Target, an SRPBCC domain-containing protein from Cytophagales: MASIKRVFQLELSPDEVFHKFINELGIWWPREYSWSQEKLQNINIEARKNGLCTETGPHGFRSDWGRVTEIDIPHSIVFKWQISPQRVPEPDPSKASTVSIQIEEGKSGSTNLFFEHRDFENHGEGAEEYMQAMDSEMGWDYILALFLKYATK

Starting binder, a nanobody (VHH): QVQLQESGGGLVQPGGSLRLSCAASGRISSTDDMSWFRQAPGKEREFVAVAFGGGGRTFYADSVQGRFTVSRDDAKNTVYLQMNSLKPEDTAVYYCAISKSGFGIPLPDYWGQGTQVTVSA

Folding the sequences together gives this model.
Amino acid sequence: MASIKRVFQLELSPDEVFHKFINELGIWWPREYSWSQEKLQNINIEARKNGLCTETGPHGFRSDWGRVTEIDIPHSIVFKWQISPQRVPEPDPSKASTVSIQIEEGKSGSTNLFFEHRDFENHGEGAEEYMQAMDSEMGWDYILALFLKYATK
Amino acid sequence: QVQLQESGGGLVQPGGSLRLSCAASGRISSTDDMSWFRQAPGKEREFVAVAFGGGGRTFYADSVQGRFTVSRDDAKNTVYLQMNSLKPEDTAVYYCAISKSGFGIPLPDYWGQGTQVTVSA
């Protein structure tokens, strides 16, 4: 099964790009794409190996959406995307897809960010349709446009 | 547990207008997303518009931006699609969809049966 790939060039250092994308995820992530919606408290990735990817909301709500498997700050992070096609948690990591962020210095002090979401086949039934939806103007295009808007203001 | 009934499709000349409606029944929440998709003959079903739950935000496919308007009436559990300046390329079966809240893209959980829109001279 193919993977979703996007490449961006930013006028920021690798450290700044990593920090804004990962450590500040909860500032720019679309609340429409969360369980808590308008009541969202935070979206967080613990930036360490085996760190949890979590959402927190009202009344003590907490749910995991992934787990970090590889990290080399500020150059890379790889995490399991543990959300089924029905947008619910998938605790079995063998049924998870994989998101990879690679960050490299580019020319003239710019930074290149390489985004990849792969291994959709692990989700099982509905995986192809799930990948097509994520690889669309309503999917990662929407999400990553919000990152770019945040990072370049 | 959600049932969706579209209406308002039909035959229209290029440049004309139609208003689609979709009434939802069953387990519906104001936090659920209400969206429109369409499928032209020989093509894959594609996203048209969404009225997100919880705040009145909307999002449109580039191909319909500025011509179509999605709206919802939560008291009636109904979503509307106002289609103006219709083109032959808009000819398709239009589907209403409901997505429950969750993490990531709001994939449809429930689909209507569809309503045909045909734009031709």
């Amino acid at each position: 099964m193919a993977s979703i790939k996007r490449v961006f060039q930013l006028e920021l250092s690798p450290d700044e790009v990593f920090h804004k994308f990962i450590n500040e995820l909860g500032i720019w992530w679309p609340r429409e794409y969360s369980w808590s919606q308008e009541k969202l408290q935070n979206i967080n990735i613990e930036a360490r190996k085996n760190g949890l990817c979590t959402e927190t909301g009202p009344h003590g709500f907490r749910s995991d959406w992934g787990r970090v498997t590889e990290i080399d700050i500020p150059h890379s992070i790889v995490f399991k995307w543990q959300i089924s096609p029905q947008r619910v948690p998938e605790p079995d990591p063998s049924k998870a897809s994989t998101v990879s962020i690679q960050i490299e210095e580019g020319k003239s002090g710019s930074t290149n960010l390489f985004f990849e979401h792969r291994d959709f086949e692990n989700h099982g039934e509905g995986a192809e349709e799930y990948m097509q939806a994520m690889d669309s103007e309503m999917g990662w295009d929407y999400i990553l446009a919000l990152f770019l808007k945040y990072a370049t203001k | 547990q959600v049932q969706l009934q579209e209406s308002g499709g039909g035959l229209v000349q290029p440049g004309g207008s139609l208003r689609l409606s979709c009434a939802a029944s069953g387990r519906i929440s104001s936090t659920d997303d209400m969206s429109w998709f369409r499928q032209a003959p020989g093509k894959e079903r594609e996203f048209v518009a969404v009225a997100f739950g919880g705040g009145g935000r909307t999002f449109y496919a580039d191909s319909v931006q500025g011509r179509f308007t999605v709206s919802r009436d939560d008291a009636k559990n109904t979503v509307y699609l106002q289609m103006n300046s219709l083109k032959p390329e808009d000819t398709a079966v239009y589907y209403c969809a409901i997505s429950k809240s969750g993490f990531g893209i709001p994939l449809p959980d429930y689909w209507g049966q569809g309503t045909q829109v045909t734009v031709s001279a």

The site on the target combines loop residues (W29, E32 to W35, Q37, E38, I83 to R87, E137 to G139), helix residues (E129, Y130, A133, M134, Y142) and strand residues (I43, E55, W65, W81). The binder meets it mainly through its CDR2 and CDR3 loops, with some framework contacts. Numbering runs sequentially along each chain and follows no antibody scheme.

Every structure and outcome here comes from computational prediction, and none is measured in a laboratory. Each step mutates the working design, meaning the best one so far, and is compared with it.

## Step 1: G54I

Does G54I improve complementarity at the interface with the target?

Prediction: No, binding worsens greatly. In CDR2, G54 only grazes the target's E38, whereas isoleucine packs against it. The added contact does not explain the loss. Possibly the loop needs glycine's backbone freedom, or a greasy side chain suits this acidic neighbour poorly.

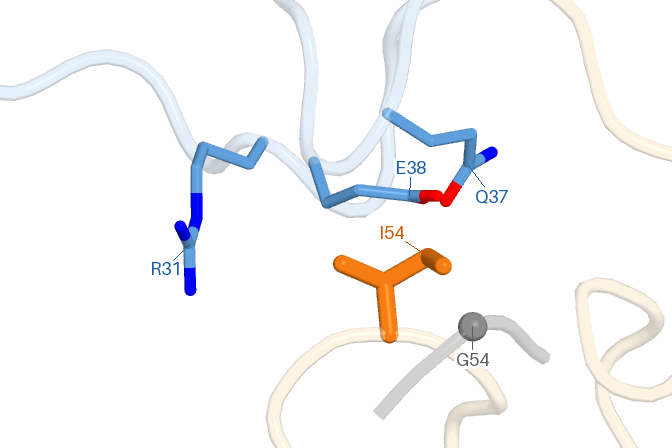
G54I beside the target's R31, Q37 and E38, with the old side chain gray, the new one orange and target residues blue. Throughout, dashed lines are the polar contacts of just the one model drawn; the text follows the consensus of the predictions, so the two can differ.

## Step 2: F59L

Does F59L favour binding or disfavour it?

Prediction: It strongly disfavours it. F59, in CDR2, rests against the target's E137, M138 and Y142. With leucine, no reliable bound arrangement emerges. Leucine is still hydrophobic, so the patch probably needs the breadth of a flat ring.

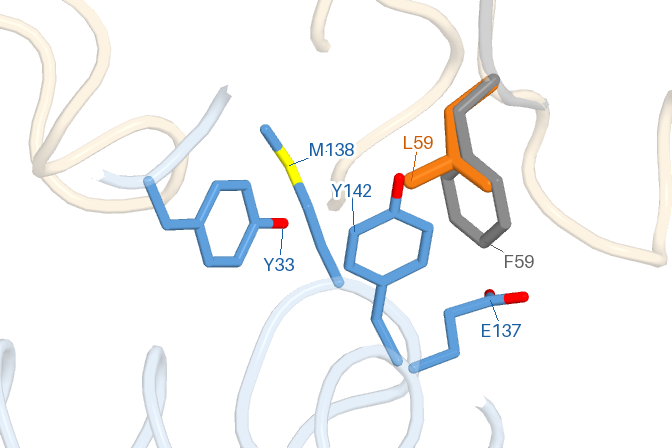
F59L overlaid on the earlier design's pose, with the target's Y33, E137, M138 and Y142.

## Step 3: L107P

Does L107P improve binding to the target?

Prediction: No, it makes binding much worse. L107, in CDR3, lies against the target's P85 and Y130, and the proline variant cannot be placed with confidence. Proline has less reach, lacks a backbone NH and constrains the loop, any of which could spoil the fit.

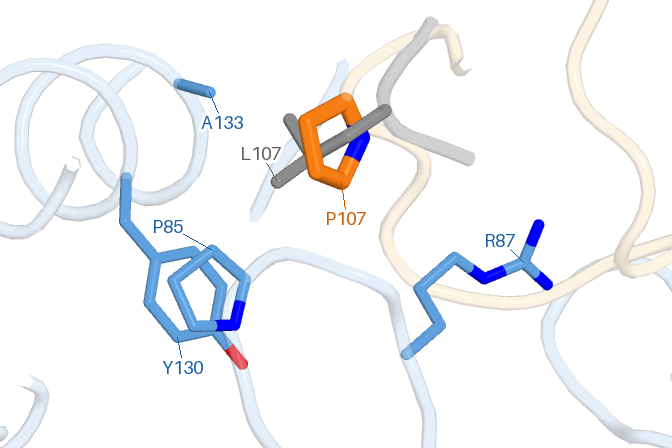
L107P overlaid on the earlier design's pose, with the target's P85, R87, Y130 and A133.

## Step 4: F59D

Is the F59D variant a stronger binder?

Prediction: No, it is a far weaker binder. The ring that covers the target's E137, M138 and Y142 gives way to a short, charged side chain, and the binding mode becomes uncertain. Repulsion from E137 may contribute, but neutral leucine also fares badly, making the missing ring the likelier shared cause.

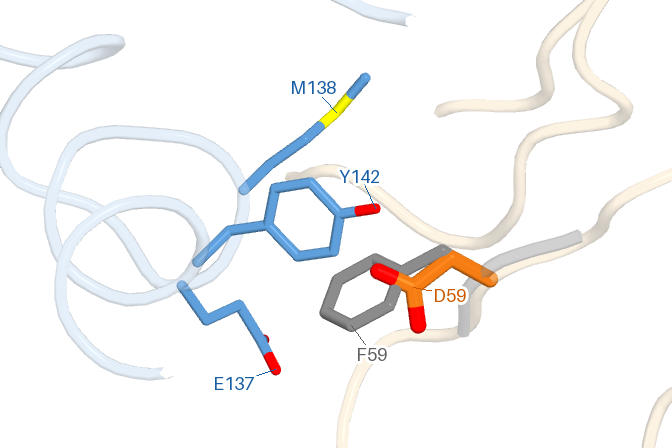
F59D overlaid on the earlier design's pose, with the target's E137, M138 and Y142.

## Step 5: F52M

Does F52M leave the target bound more firmly than the working design does?

Prediction: No, much less firmly. F52, in CDR2, packs against the target's E32 and Y33, while methionine yields no dependable complex. A flexible chain presumably cannot replace a rigid aromatic face beside that tyrosine.

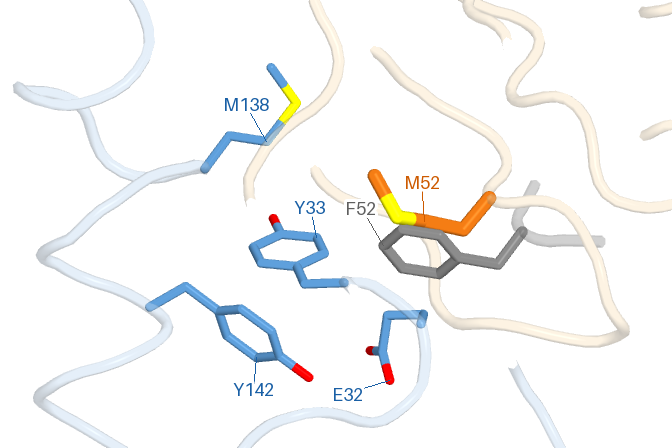
F52M with the target's E32, Y33, M138 and Y142.

## Step 6: R57Q

Does R57Q improve complementarity at the interface?

Prediction: No, binding worsens. R57, in CDR2, packs against the target's E32 and forms a salt bridge with it, but also sits near the positive R31. Glutamine keeps the packing and removes both charge interactions. Meanwhile, the binder's L107 trades contact with the target's P85 for a backbone hydrogen bond to R87. The salt bridge seems worth more than relief from the repulsion.

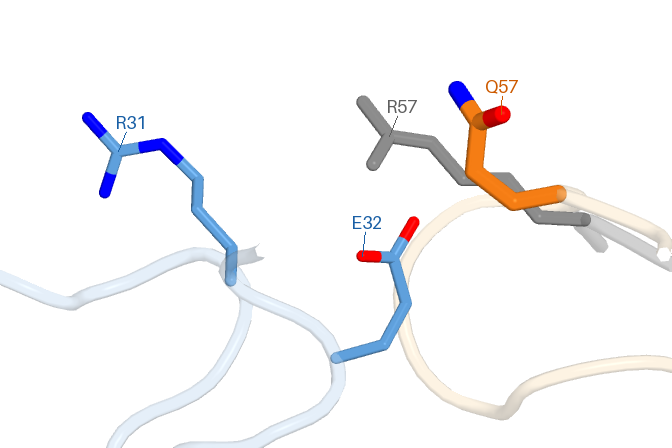
R57Q with the target's R31 and E32.

## Step 7: P106L

Does P106L favour binding or disfavour it?

Prediction: It heavily disfavours it. P106, in CDR3, nestles against the target's Y33 and M138. Leucine leaves the binder without a well-defined position. Proline may hold the loop in shape while offering a compact nonpolar surface, a combination leucine cannot supply.

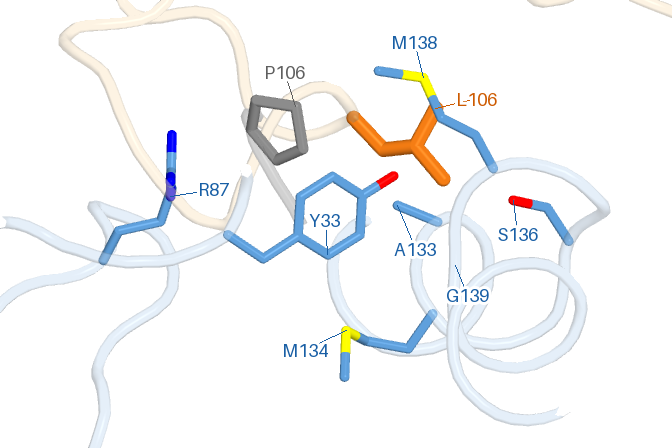
P106L overlaid on the earlier design's pose, with nearby target residues including Y33, M134 and M138.

## Step 8: R57K

Does R57K improve binding to the target?

Prediction: Yes. Lysine keeps the salt bridge to the target's E32. It gives up arginine's packing on that residue, but also sheds the close approach to the target's R31. Taken with R57Q, this suggests that the position needs a positive charge that reaches E32 while staying clear of R31. R57K joins the working design.

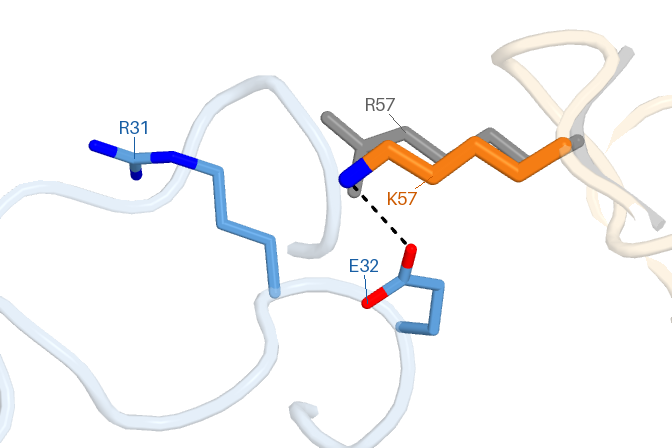
R57K with the target's R31 and E32.

## Step 9: I105M

Is the I105M variant a stronger binder?

Prediction: No, it is a much weaker binder. I105, in CDR3, touches the target's A133, M134, M138 and G139, and its backbone hydrogen-bonds to R87. Methionine gives no trustworthy placement. Its longer side chain may need more room than this spot offers.

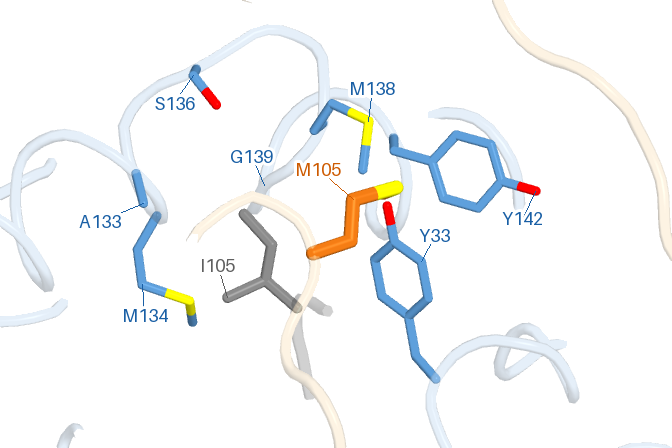
I105M overlaid on the earlier design's pose, with nearby target residues including A133, M134, M138 and G139.

## Step 10: F103I

Does F103I leave the target bound more firmly than the working design does?

Prediction: No, far less firmly. F103, in CDR3, occupies a hydrophobic pocket lined by the target's W29, W35, I43, W65, W81 and I83. With isoleucine, the model finds no convincing way to dock the binder. The smaller, branched side chain probably underfills the pocket and forfeits ring-to-ring contact with the tryptophans.

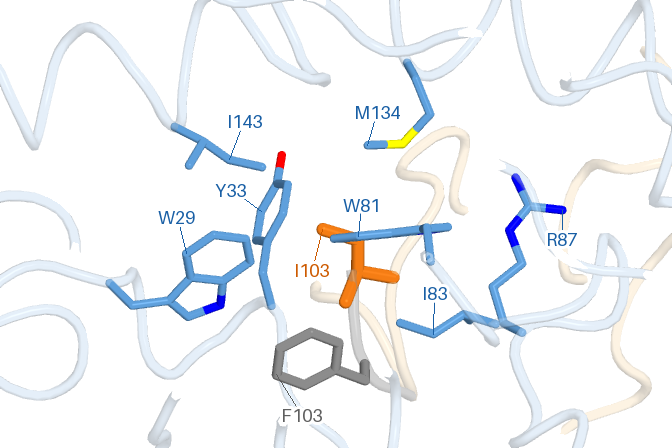
F103I with nearby target residues including W29, W81 and I83.

## Step 11: F52L

Does F52L improve complementarity at the interface?

Prediction: No, binding worsens. The binder's F52 now reaches the target's Y142 as well as E32 and Y33, and leucine loses Y142. Elsewhere, binder T31 gains contact with target Q37, and binder I105 with target Y33. However, V50 leaves the target's M138, K57 loses its salt bridge to E32, and D62 loses its backbone hydrogen bond to E137. The ring appears to help seat its neighbours.

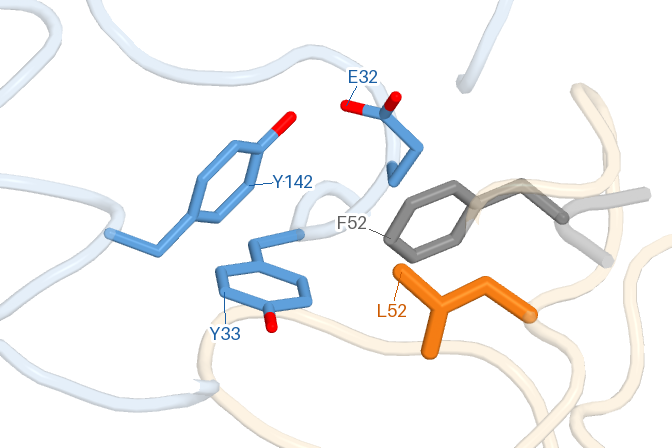
F52L with the target's E32, Y33 and Y142.

## Step 12: L107Y

Does L107Y favour binding or disfavour it?

Prediction: It sharply disfavours it. The binder's L107 currently packs against the target's P85, R87 and Y130, and tyrosine leaves the docking unresolved. Since both proline and this bulkier ring fare poorly, the spot seems to suit leucine's particular size and shape.

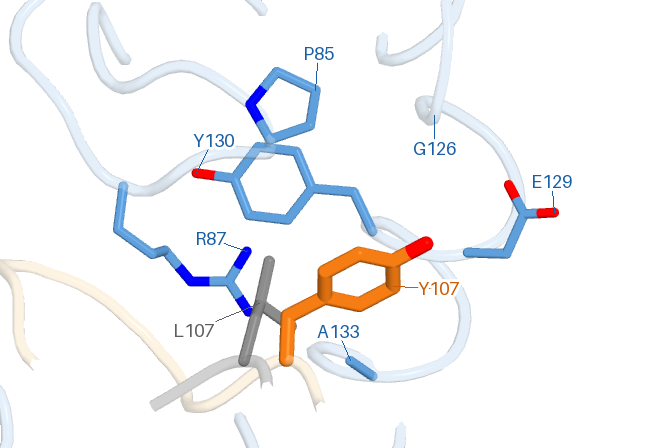
L107Y with nearby target residues including P85, R87 and Y130.

## Step 13: I105A

Does I105A improve binding to the target?

Prediction: Yes. Alanine gives up the target's A133, M138 and G139, keeps M134 and the backbone hydrogen bond to R87, and adds Y33. The binder's D33 gains a salt bridge to the target's R87, although G102 loses its backbone hydrogen bond to S34 and L107 stops packing on R87. Given the methionine result, a plausible reading is that the space is tight and a small residue lets CDR3 settle. I105A is carried forward.

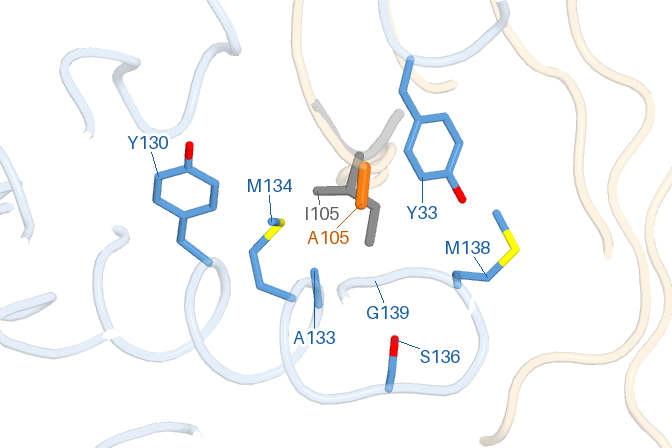
I105A with nearby target residues including Y33, A133, M134 and M138.

## Step 14: D33Y

Is the D33Y variant a stronger binder?

Prediction: No, it is a weaker binder. This CDR1 mutation exchanges the salt bridge with the target's R87 for a hydrogen bond to the backbone of E32. The binder's G102 regains its bond to the target's S34, but G102 and G104 lose their backbone hydrogen bonds to R87, and A105 leaves the target's Y33. Lost charge pairing or tyrosine's bulk could be responsible.

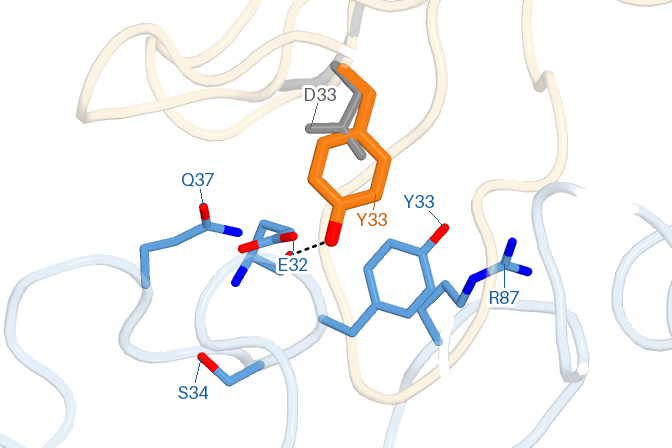
The binder's D33Y mutation with nearby target residues including E32, Y33 and R87.

## Step 15: S99R

Does S99R leave the target bound more firmly than the working design does?

Prediction: Yes, more firmly. S99, in CDR3, scarcely reaches the target's R87, whereas arginine packs against both R87 and Y33. The binder's G102 recovers its backbone bond to the target's S34, and A105 gains P85 and Y130. In exchange, R87 loses its salt bridge with the binder's D33 and its hydrogen bonds to G102 and G104. Arginines can stack despite their like charges, and the new packing apparently outweighs the costs. S99R enters the working design.

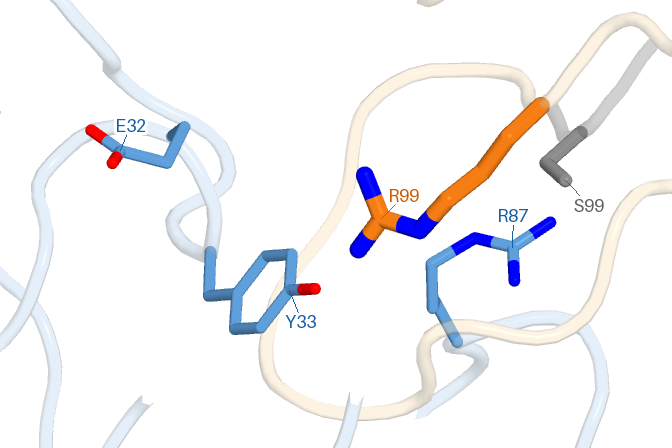
S99R with the target's E32, Y33 and R87.

## Step 16: R99W

Does R99W improve complementarity at the interface?

Prediction: No, binding worsens greatly. Tryptophan contacts the target's M138 instead of Y33 and R87, and the binder shifts position. Its K100 loses a backbone hydrogen bond to the target's R87, and A105 leaves P85 and Y130. Size alone is unlikely to explain arginine's advantage over serine; a long, flexible chain may fit where a broad, rigid ring cannot.

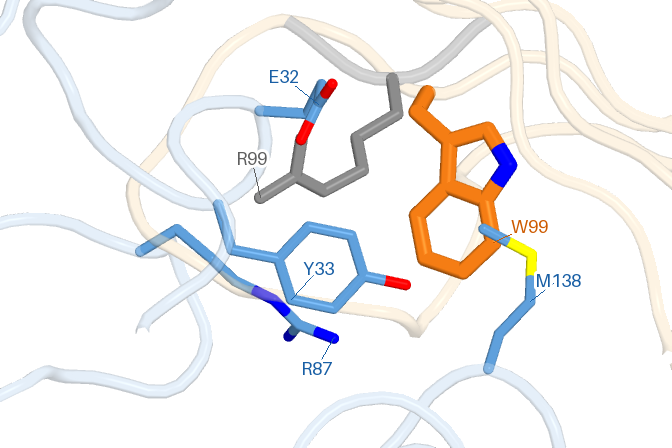
R99W with the target's E32, Y33, R87 and M138.

## Step 17: F52L

Does F52L favour binding or disfavour it, now that I105A and S99R are present?

Prediction: It strongly disfavours it. The binder's F52 here spans the target's E32, Y33, M138 and Y142, and leucine produces no credible bound structure. The penalty is larger than in step 11, perhaps because more of the interface now rests on this ring.

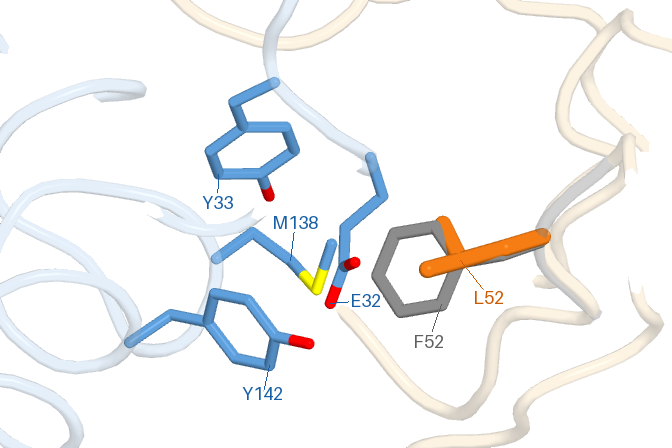
F52L overlaid on the earlier design's pose, with the target's E32, Y33, M138 and Y142.

## Step 18: G104R

Does G104R improve binding to the target?

Prediction: No, it makes binding far worse. G104, in CDR3, forms a backbone-to-backbone hydrogen bond with the target's Y33. With arginine, the binder's placement becomes unreliable. This close approach beside F103 probably leaves no room for a large side chain, and the target's positive R87 is also nearby.

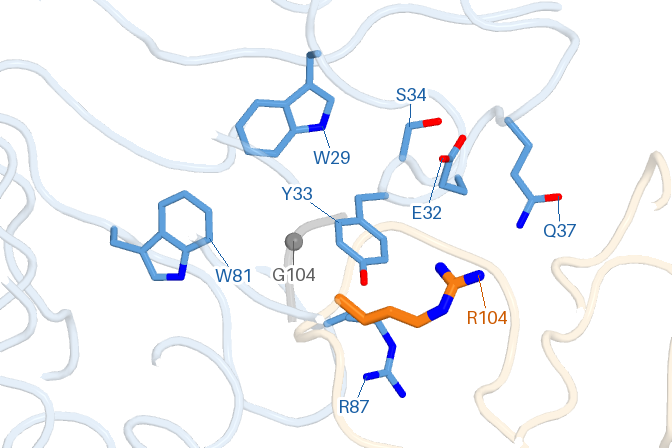
G104R with nearby target residues including W29, Y33, W81 and R87.

## The resulting design

The best design carries R57K, I105A and S99R. It is predicted to bind far better than the starting nanobody, with a confidently modelled interface.

Final sequence: QVQLQESGGGLVQPGGSLRLSCAASGRISSTDDMSWFRQAPGKEREFVAVAFGGGGKTFYADSVQGRFTVSRDDAKNTVYLQMNSLKPEDTAVYYCAIRKSGFGAPLPDYWGQGTQVTVSA

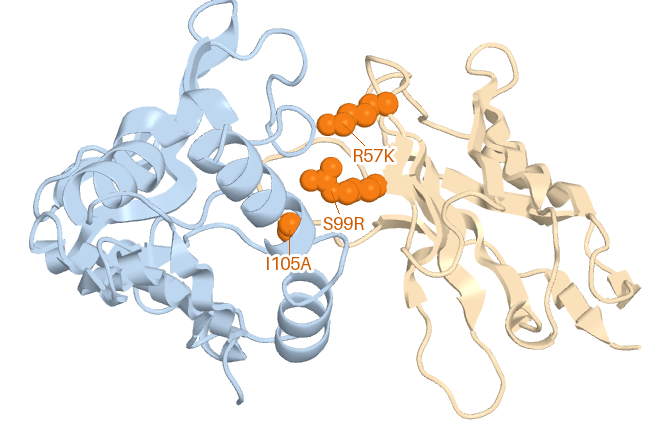
The whole final complex, with the target pale blue, the binder pale orange and side chains that differ from the start as orange spheres.

## What the target wants

The predictions favour an interface built on aromatic rings. The binder's F103 fills the target's tryptophan-rich pocket, while F52 and F59 cover the surface formed by E32, Y33, E137, M138 and Y142. The binder's F47 and V50 add packing on M138, though neither is varied here.

In CDR3, the predictions favour glycine at 104 for a close backbone approach, small alanine at 105, and proline and leucine at 106 and 107 against the target's helix around Y130 and A133. Glycine is also preferred to isoleucine at CDR2 position 54.

Among charged positions, they favour lysine at 57, paired with the target's E32 and clear of R31, and arginine at 99, lying against the target's Y33 and R87. That R87 also hydrogen-bonds to the CDR3 backbone and, in the final model, forms a salt bridge with the binder's D109.

The changes to avoid, on these predictions, are replacing the phenylalanines at 52, 59 or 103 with non-aromatic residues, neutralising position 57, disturbing P106 or L107, enlarging 54, 104 or 105, and placing a bulky ring at binder position 33 or 99.